Editing a nanobody against a bacterial HEPN domain protein

The surface this nanobody covers on its target, a bacterial HEPN domain-containing protein, is built mostly from helices, with a few loop residues alongside. It mixes small and hydrophobic side chains with polar and charged ones, many of them acidic. All structures here are computed, and the verdict on whether an edit strengthens, weakens or maintains binding also comes from calculation, not experiment.

Target sequence: MKEFAATEWQRALRTLASGSQLVDTDPDSAASRAYYAAFHALTALFALRGQTFSKHSALRGALHRELIKTGQWSADIGRSYDFLIDMRETGDYGGLISVSQNDAGMALAKAESIIEAVKQYCPEFA

Starting nanobody: QVQLQESGGGLVQAGGSLRLSCAASGSSISSYTAGWYRQAPGKQREFVAISYLDGKIYAGSVKGRFTISRDNAKNTVYLQMNSLEPEDTAVYYCNVGDRYVNYWGQGTQVTVSA

Predicted structure:
Amino acid sequence: MKEFAATEWQRALRTLASGSQLVDTDPDSAASRAYYAAFHALTALFALRGQTFSKHSALRGALHRELIKTGQWSADIGRSYDFLIDMRETGDYGGLISVSQNDAGMALAKAESIIEAVKQYCPEFA
Amino acid sequence: QVQLQESGGGLVQAGGSLRLSCAASGSSISSYTAGWYRQAPGKQREFVAISYLDGKIYAGSVKGRFTISRDNAKNTVYLQMNSLEPEDTAVYYCNVGDRYVNYWGQGTQVTVSA
Repeated sequence: MKEFAATEWQRALRTLASGSQLVDTDPDSAASRAYYAAFHALTALFALRGQTFSKHSALRGALHRELIKTGQWSADIGRSYDFLIDMRETGDYGGLISVSQNDAGMALAKAESIIEAVKQYCPEFA
Repeated sequence: QVQLQESGGGLVQAGGSLRLSCAASGSSISSYTAGWYRQAPGKQREFVAISYLDGKIYAGSVKGRFTISRDNAKNTVYLQMNSLEPEDTAVYYCNVGDRYVNYWGQGTQVTVSA
């Protein structure tokens, strides 16, 4: 669990960095990477608590149930993760609707805020 | 409703510094994503820096030179611009918003002479 959590944490940081480089040139990919950066950071947090999830929706449920509804994290963090889910779906499909540079930038800033919340919550990642 | 007023633009020589301010009125902006964008003549508006809570993201061309910050007590967003280059010449716009709303300022001109 500790090795898995450490691996997921490093993946979160790397994914955020790569997404940040794409905001100007590929906002769809930047938004998708913002989601995965937050996903990996939360995966690392819950792994330190002995929890793993087979579905993305289960991780989202644990975030809201255990950290948001308990008041440990601001509701803004929960809304940020939900924003990232929506932007990831838009960016992954491409199609007739694409992610704007503004939305990609918002997604990355929100992902960074989630990563900072995990860092504060888990001294192991400081 | 939120209204935004930028200030602090002007003419500066390359290598110089400017600090842009964006004062918000109406409602608090502390829970919004806030950012700076710029538009050079003949180009599309582009991302410069964006802030949300403790999170901050910068365009690659300004990283290490520009710093976005907030003063929630003054309901104001700042952009500290150091080591300015002629390529930074643009109208700079403040933006705040979330999923449902998007507020823009009128813009402030920054001109960097060689």

Residues are numbered sequentially along each chain, not by an antibody scheme. In the starting model, the binder's CDR2 lies along a target helix: I50, Y52, L53, D54 and I57 together cover the target's G105, L108, A109, K110, S113 and E116. The binder's T33, in CDR1, rests on target M106, and its R99, in CDR3, reaches target F83 and D86. Framework residues meet the target's V23 and N102. Each step makes one edit to the running best, which at first is this starting design.

The first step, D54Y in CDR2, is expected to hurt badly. The binder's aspartate lies against target E116, and with tyrosine there the nanobody can no longer be placed reliably on the target. Removing an acid from beside another acid looks attractive, but this position may depend on the particular size and charge of aspartate. The starting design stays.

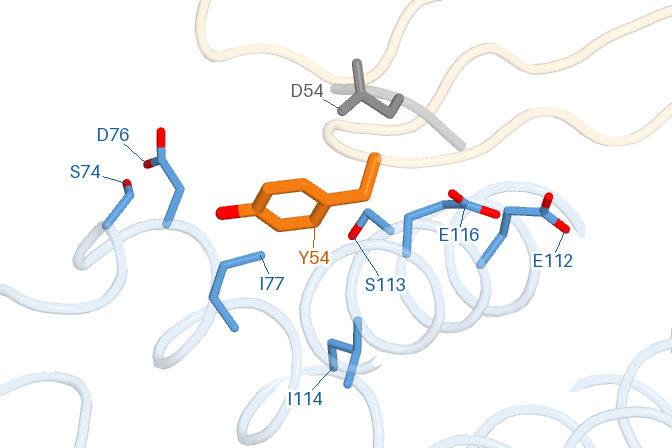
D54Y laid onto the earlier design's pose near target S113 and E116, with the old side chain gray, the new one orange and target residues blue. Here and below, any dashes link polar atoms that lie close in one sampled model; the description keeps to bonds found in a majority of the models.

S31D, in CDR1, is expected to help. The binder's serine only grazes target D76, and the aspartate that replaces it puts a negative charge near that same acid. Like charges ordinarily repel, so the contacts do not explain the gain. The edit is carried forward into the running best.

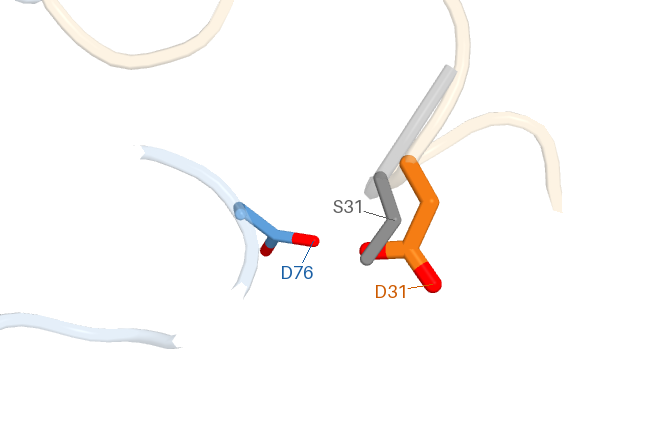
S31D beside target D76.

Next comes R99Y in CDR3, with a heavy expected cost to binding. The binder's arginine rests against target F83 and forms a salt bridge with target D86, while the tyrosine variant has no dependable placement. A tyrosine ring could in principle lie against a phenylalanine, but it offers no positive charge to the aspartate. Losing that pairing is the likely problem, and R99 is kept.

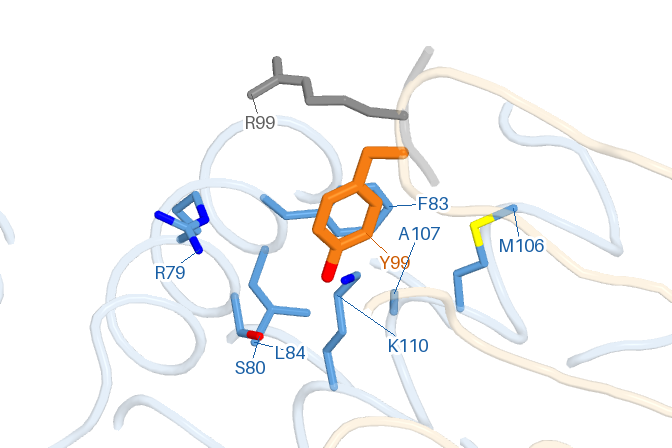
R99Y laid onto the earlier design's pose, near target S80, F83 and K110.

G97W, also in CDR3, is expected to hurt severely. The binder's glycine makes only glancing contact with target M106, and tryptophan leaves the arrangement of the complex uncertain. A light contact need not mean there is a cavity to fill. There may be no room for a side chain, or the loop may need a backbone shape that glycine adopts most easily.

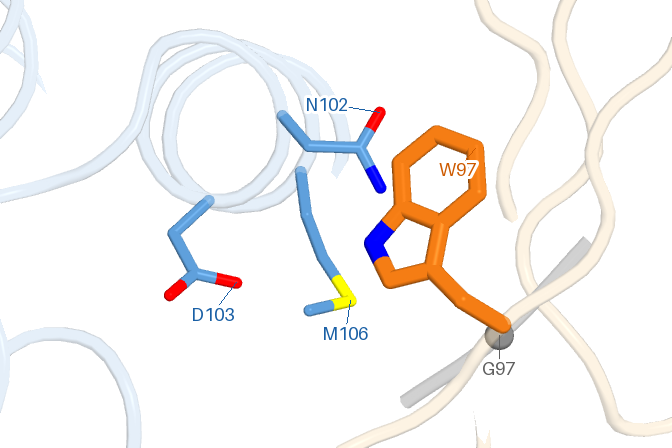
G97W with target N102, D103 and M106.

With D54N, the expected harm is again large. In the running best, the binder's D54 just brushes target E116 and Q120, yet the asparagine variant yields no trustworthy model of the complex. Asparagine is nearly the same size as aspartate, so bulk cannot account for both edits at this position. The carboxylate may help shape CDR2, though the target contacts do not show this.

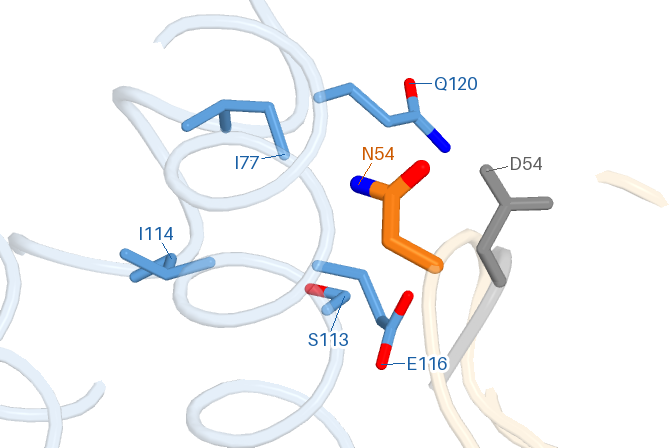
D54N laid onto the earlier design's pose, near target S113, E116 and Q120.

Y52R, in CDR2, is expected to hurt a great deal. The binder's tyrosine lies against target A109 and K110, and with arginine the model loses its clear docking position. The edit trades a flat, rigid ring for a flexible, positively charged chain next to a lysine. Poorer packing and charge repulsion are both plausible causes, and the edit is dropped.

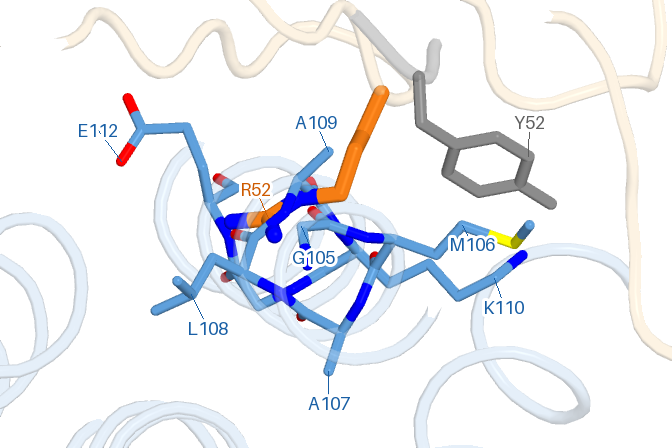
Y52R laid onto the earlier design's pose, near target M106, A109 and K110.

The step to Y32L, in CDR1, is expected to make little difference. Neither the binder's tyrosine nor the leucine keeps a consistent contact with the target, which probably explains why the swap is tolerated. Being in a CDR does not by itself put a residue in the interface. With nothing gained, the running best keeps Y32.

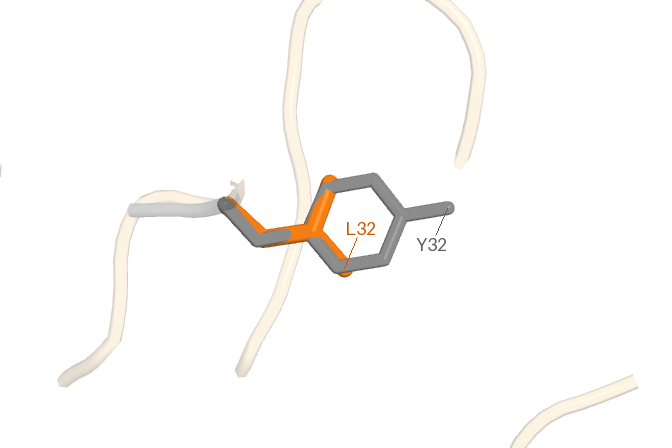
Y32L, with no target residue close enough to be drawn.

I57F, in CDR2, is expected to hurt sharply. The binder's isoleucine nestles against target L108, A109 and E112, whereas the phenylalanine variant cannot be positioned with confidence. Both side chains are hydrophobic, which suggests that shape matters: a broad ring may not fit where a compact, branched side chain does.

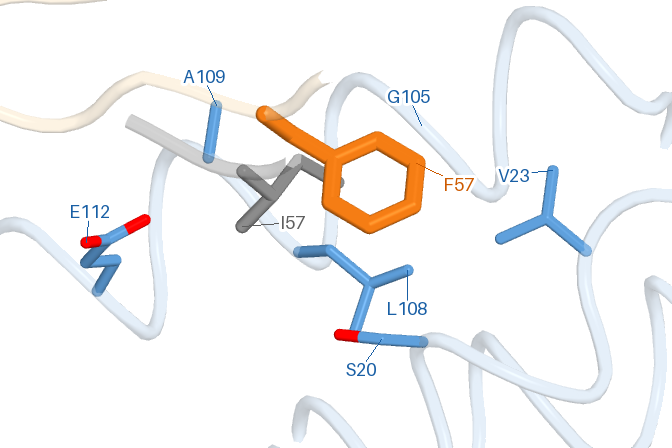
I57F with target V23, L108, A109 and E112.

At the same position, I57H also carries a large expected penalty. The binder's packing against target L108, A109 and E112 gives way to an uncertain complex. Histidine could in principle hydrogen bond to the glutamate, but it is flat and polar, and probably a poor match for the neighboring leucine and alanine. I57 stays.

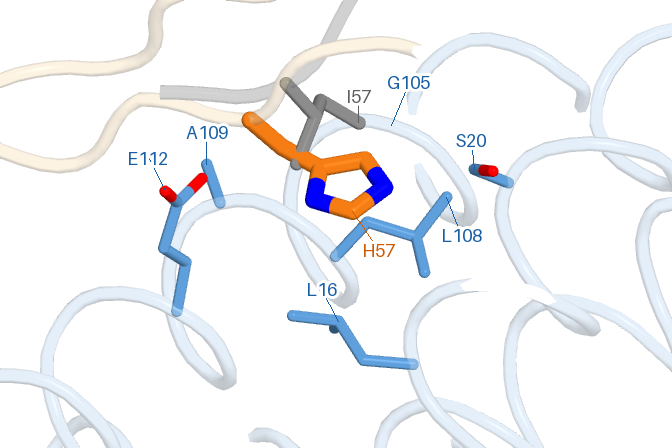
I57H with target L16, L108, A109 and E112.

G55R, another CDR2 edit, is expected to do serious harm. The binder's glycine skims target A109, E112 and S113, and no reliable placement emerges with arginine. The target's nearby acids might seem to invite a positive charge. However, glycine often lets a loop turn tightly and sit close to its partner, and a long side chain could interfere with either role.

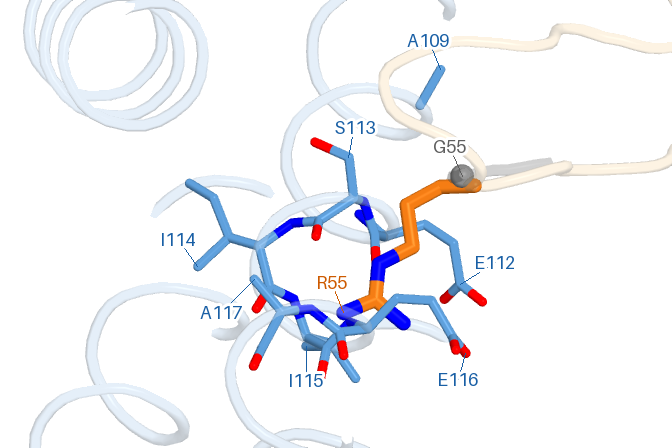
G55R laid onto the earlier design's pose, near target A109, E112, S113 and E116.

I57L is expected to hurt greatly as well. Leucine has the same atoms as the binder's isoleucine, with the branch one carbon farther from the backbone. Even so, the defined contact with target L108, A109 and E112 is replaced by a doubtful model. Matching size and hydrophobicity is apparently not enough. Isoleucine's branching may suit this surface or steady the binder's own strand.

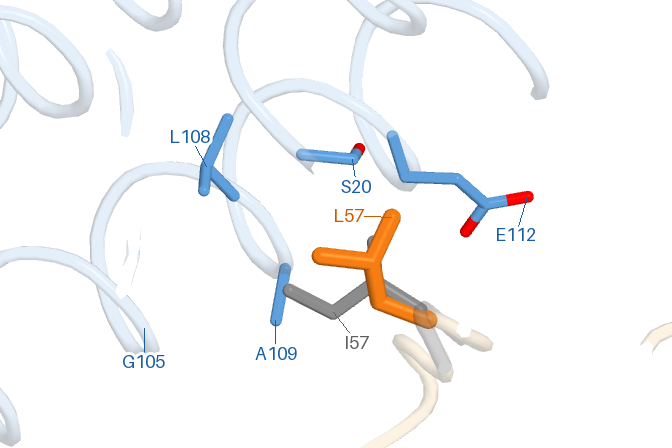
I57L with target G105, L108, A109 and E112.

For D54Q, the expectation is a steep loss of binding. The binder's aspartate has only light contact with target E116 and Q120, but glutamine leaves the nanobody without a settled position. Tyrosine, asparagine and glutamine differ in size and all lack the negative charge. This points to a need for aspartate itself, for a reason the contacts do not reveal.

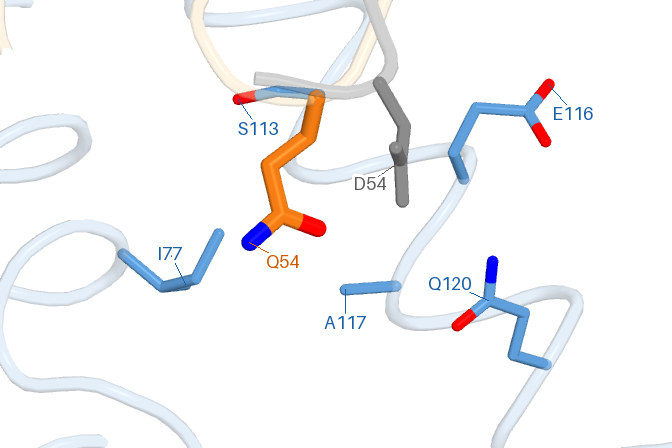
D54Q laid onto the earlier design's pose, near target S113, E116 and Q120.

Back in CDR3, G97I is expected to hurt badly. Isoleucine might seem a natural partner for target M106, which the binder's glycine only grazes, but the resulting complex is poorly defined. It is much smaller than tryptophan and still is not accommodated, which strengthens the inference that space or backbone shape calls for glycine.

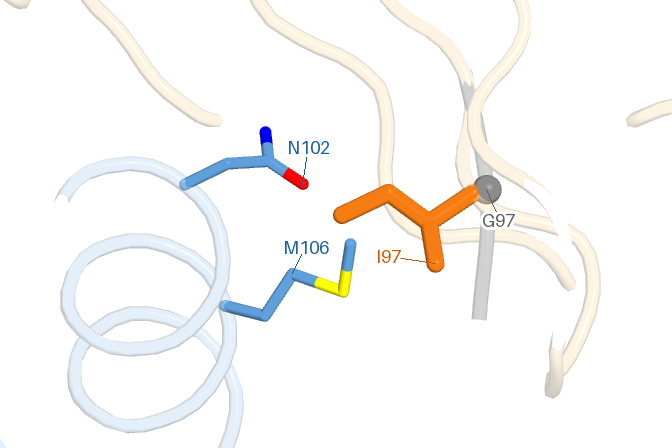
G97I laid onto the earlier design's pose, near target N102 and M106.

I57A is expected to weaken binding drastically. Alanine removes most of the binder side chain that meets target L108, A109 and E112, and the variant has no convincing placement. Crowding is an unlikely cause here, and lost packing a more likely one. Taken together, the edits at this position suggest a close fit to isoleucine, which the running best retains.

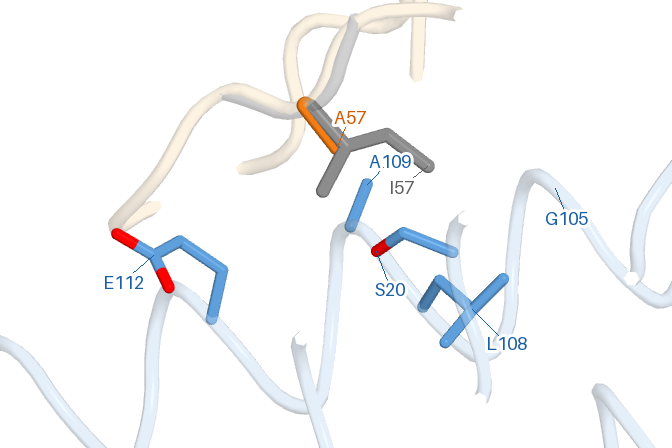
I57A laid onto the earlier design's pose, near target L108, A109 and E112.

G55Y is expected to hurt by a wide margin. The binder's glycine passes close to target A109, E112 and S113, and tyrosine makes the docking unreliable. A neutral ring thus fares like the charged arginine. The shared problem is probably the addition of a large side chain, or the loss of glycine's backbone freedom.

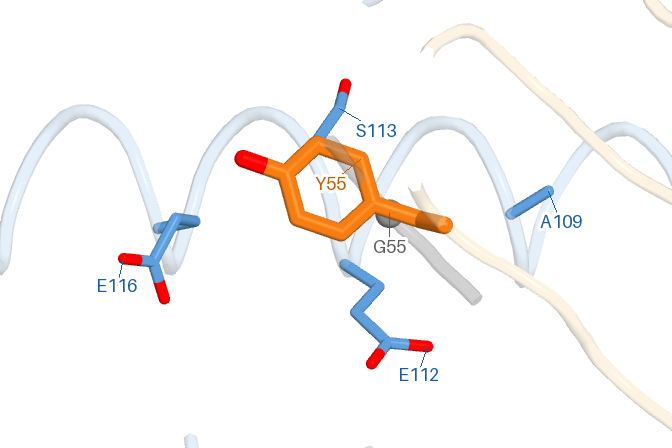
G55Y with target A109, E112, S113 and E116.

T33S, in CDR1, is expected to help. The binder's serine rests on target M106 as the threonine does, keeping the hydroxyl while shedding a methyl group. Elsewhere, the binder's framework R45 gains a hydrogen bond to target Q101, and its I50 now also packs against M106. The smaller side chain may let the two surfaces settle together more snugly. The running best becomes S31D/T33S.

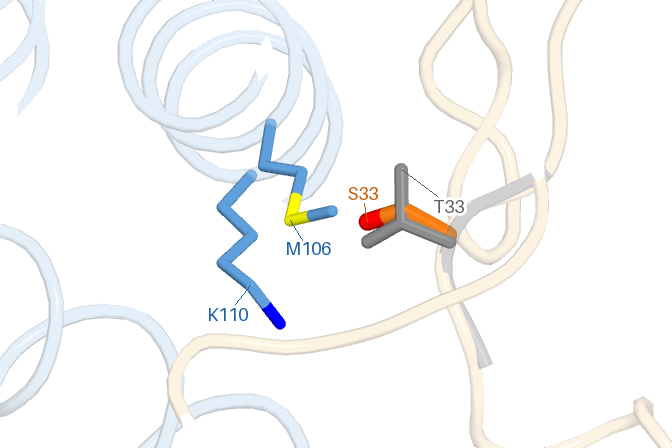
T33S with target M106 and K110.

The following step, S33N, is expected to hurt severely. The binder's serine sits against target M106, and asparagine leaves no credible model of the complex. Its amide is bulkier and more polar than a hydroxyl, an awkward neighbor for methionine. With serine ahead of threonine and asparagine far behind, this position seems to favor a small side chain. S33 stays.

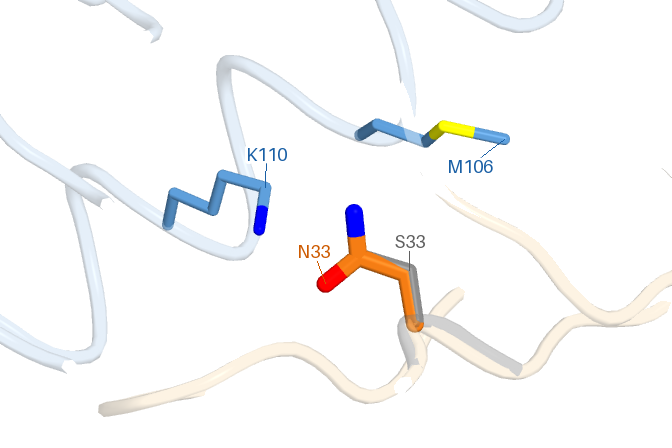
S33N laid onto the earlier design's pose, near target M106 and K110.

Y52H, in CDR2, is expected to help. The binder's histidine preserves the tyrosine's packing against target A109 and K110, and adds both packing and a hydrogen bond with target D76. The binder's neighboring L53 also comes to rest on D76. Unlike arginine, histidine keeps a flat ring and is usually uncharged, which may let it sit beside the lysine while offering a polar nitrogen to D76. The edit is carried forward.

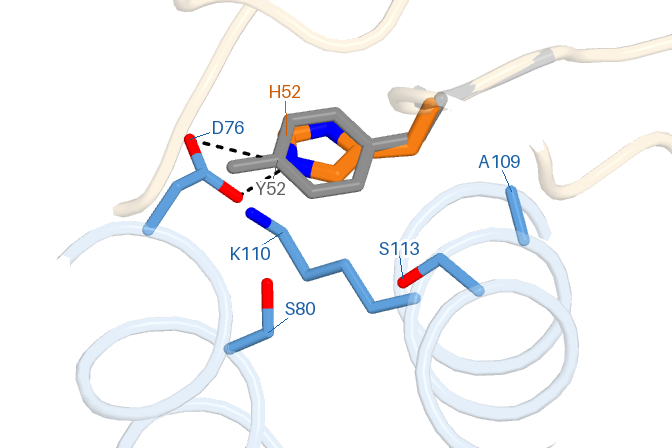
Y52H with target D76, S80, A109 and K110.

The best design overall is S31D/T33S/Y52H. It is expected to bind much better than the starting nanobody, and its interface is predicted with confidence.

Final nanobody: QVQLQESGGGLVQAGGSLRLSCAASGSSISDYSAGWYRQAPGKQREFVAISHLDGKIYAGSVKGRFTISRDNAKNTVYLQMNSLEPEDTAVYYCNVGDRYVNYWGQGTQVTVSA

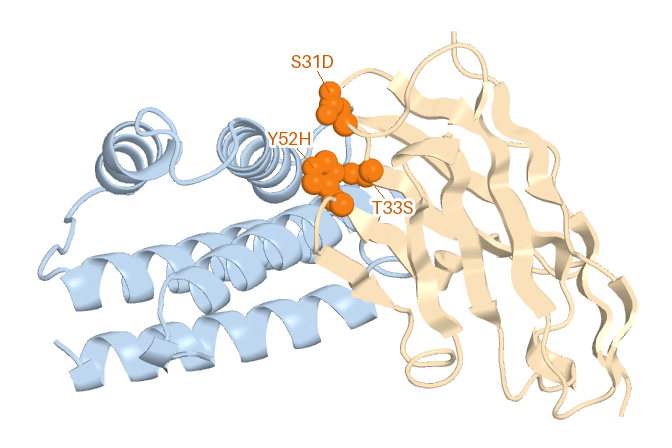
The whole final complex, with the target pale blue, the binder pale orange and the side chains changed by S31D/T33S/Y52H as orange spheres.

On this target, the predictions favor a close fit along the helix running from G105 to E116. The binder's I50 covers target G105, M106 and A109, while I57 meets target L16, L108 and E112, where isoleucine is preferred to every replacement tried. Binder position 33 does best with a small serine against target M106. Position 52 favors a compact ring that can pack on target A109 and K110 and hydrogen bond to D76, and position 99 favors arginine, which spans target F83 and D86.

The binder's framework also takes part, though it is untested by these edits: Y37, R45 and W104 gather around target Q101 and N102, and F47 meets target V23 and D24. Aspartate is favored at binder positions 31 and 54 despite nearby target acids, so charge matching alone is a poor guide. The predictions argue against adding bulk at the binder's G55 and G97, reshaping I57, removing the charge of D54 or R99, or placing asparagine at 33 or arginine at 52. They favor modest edits that preserve the existing packing.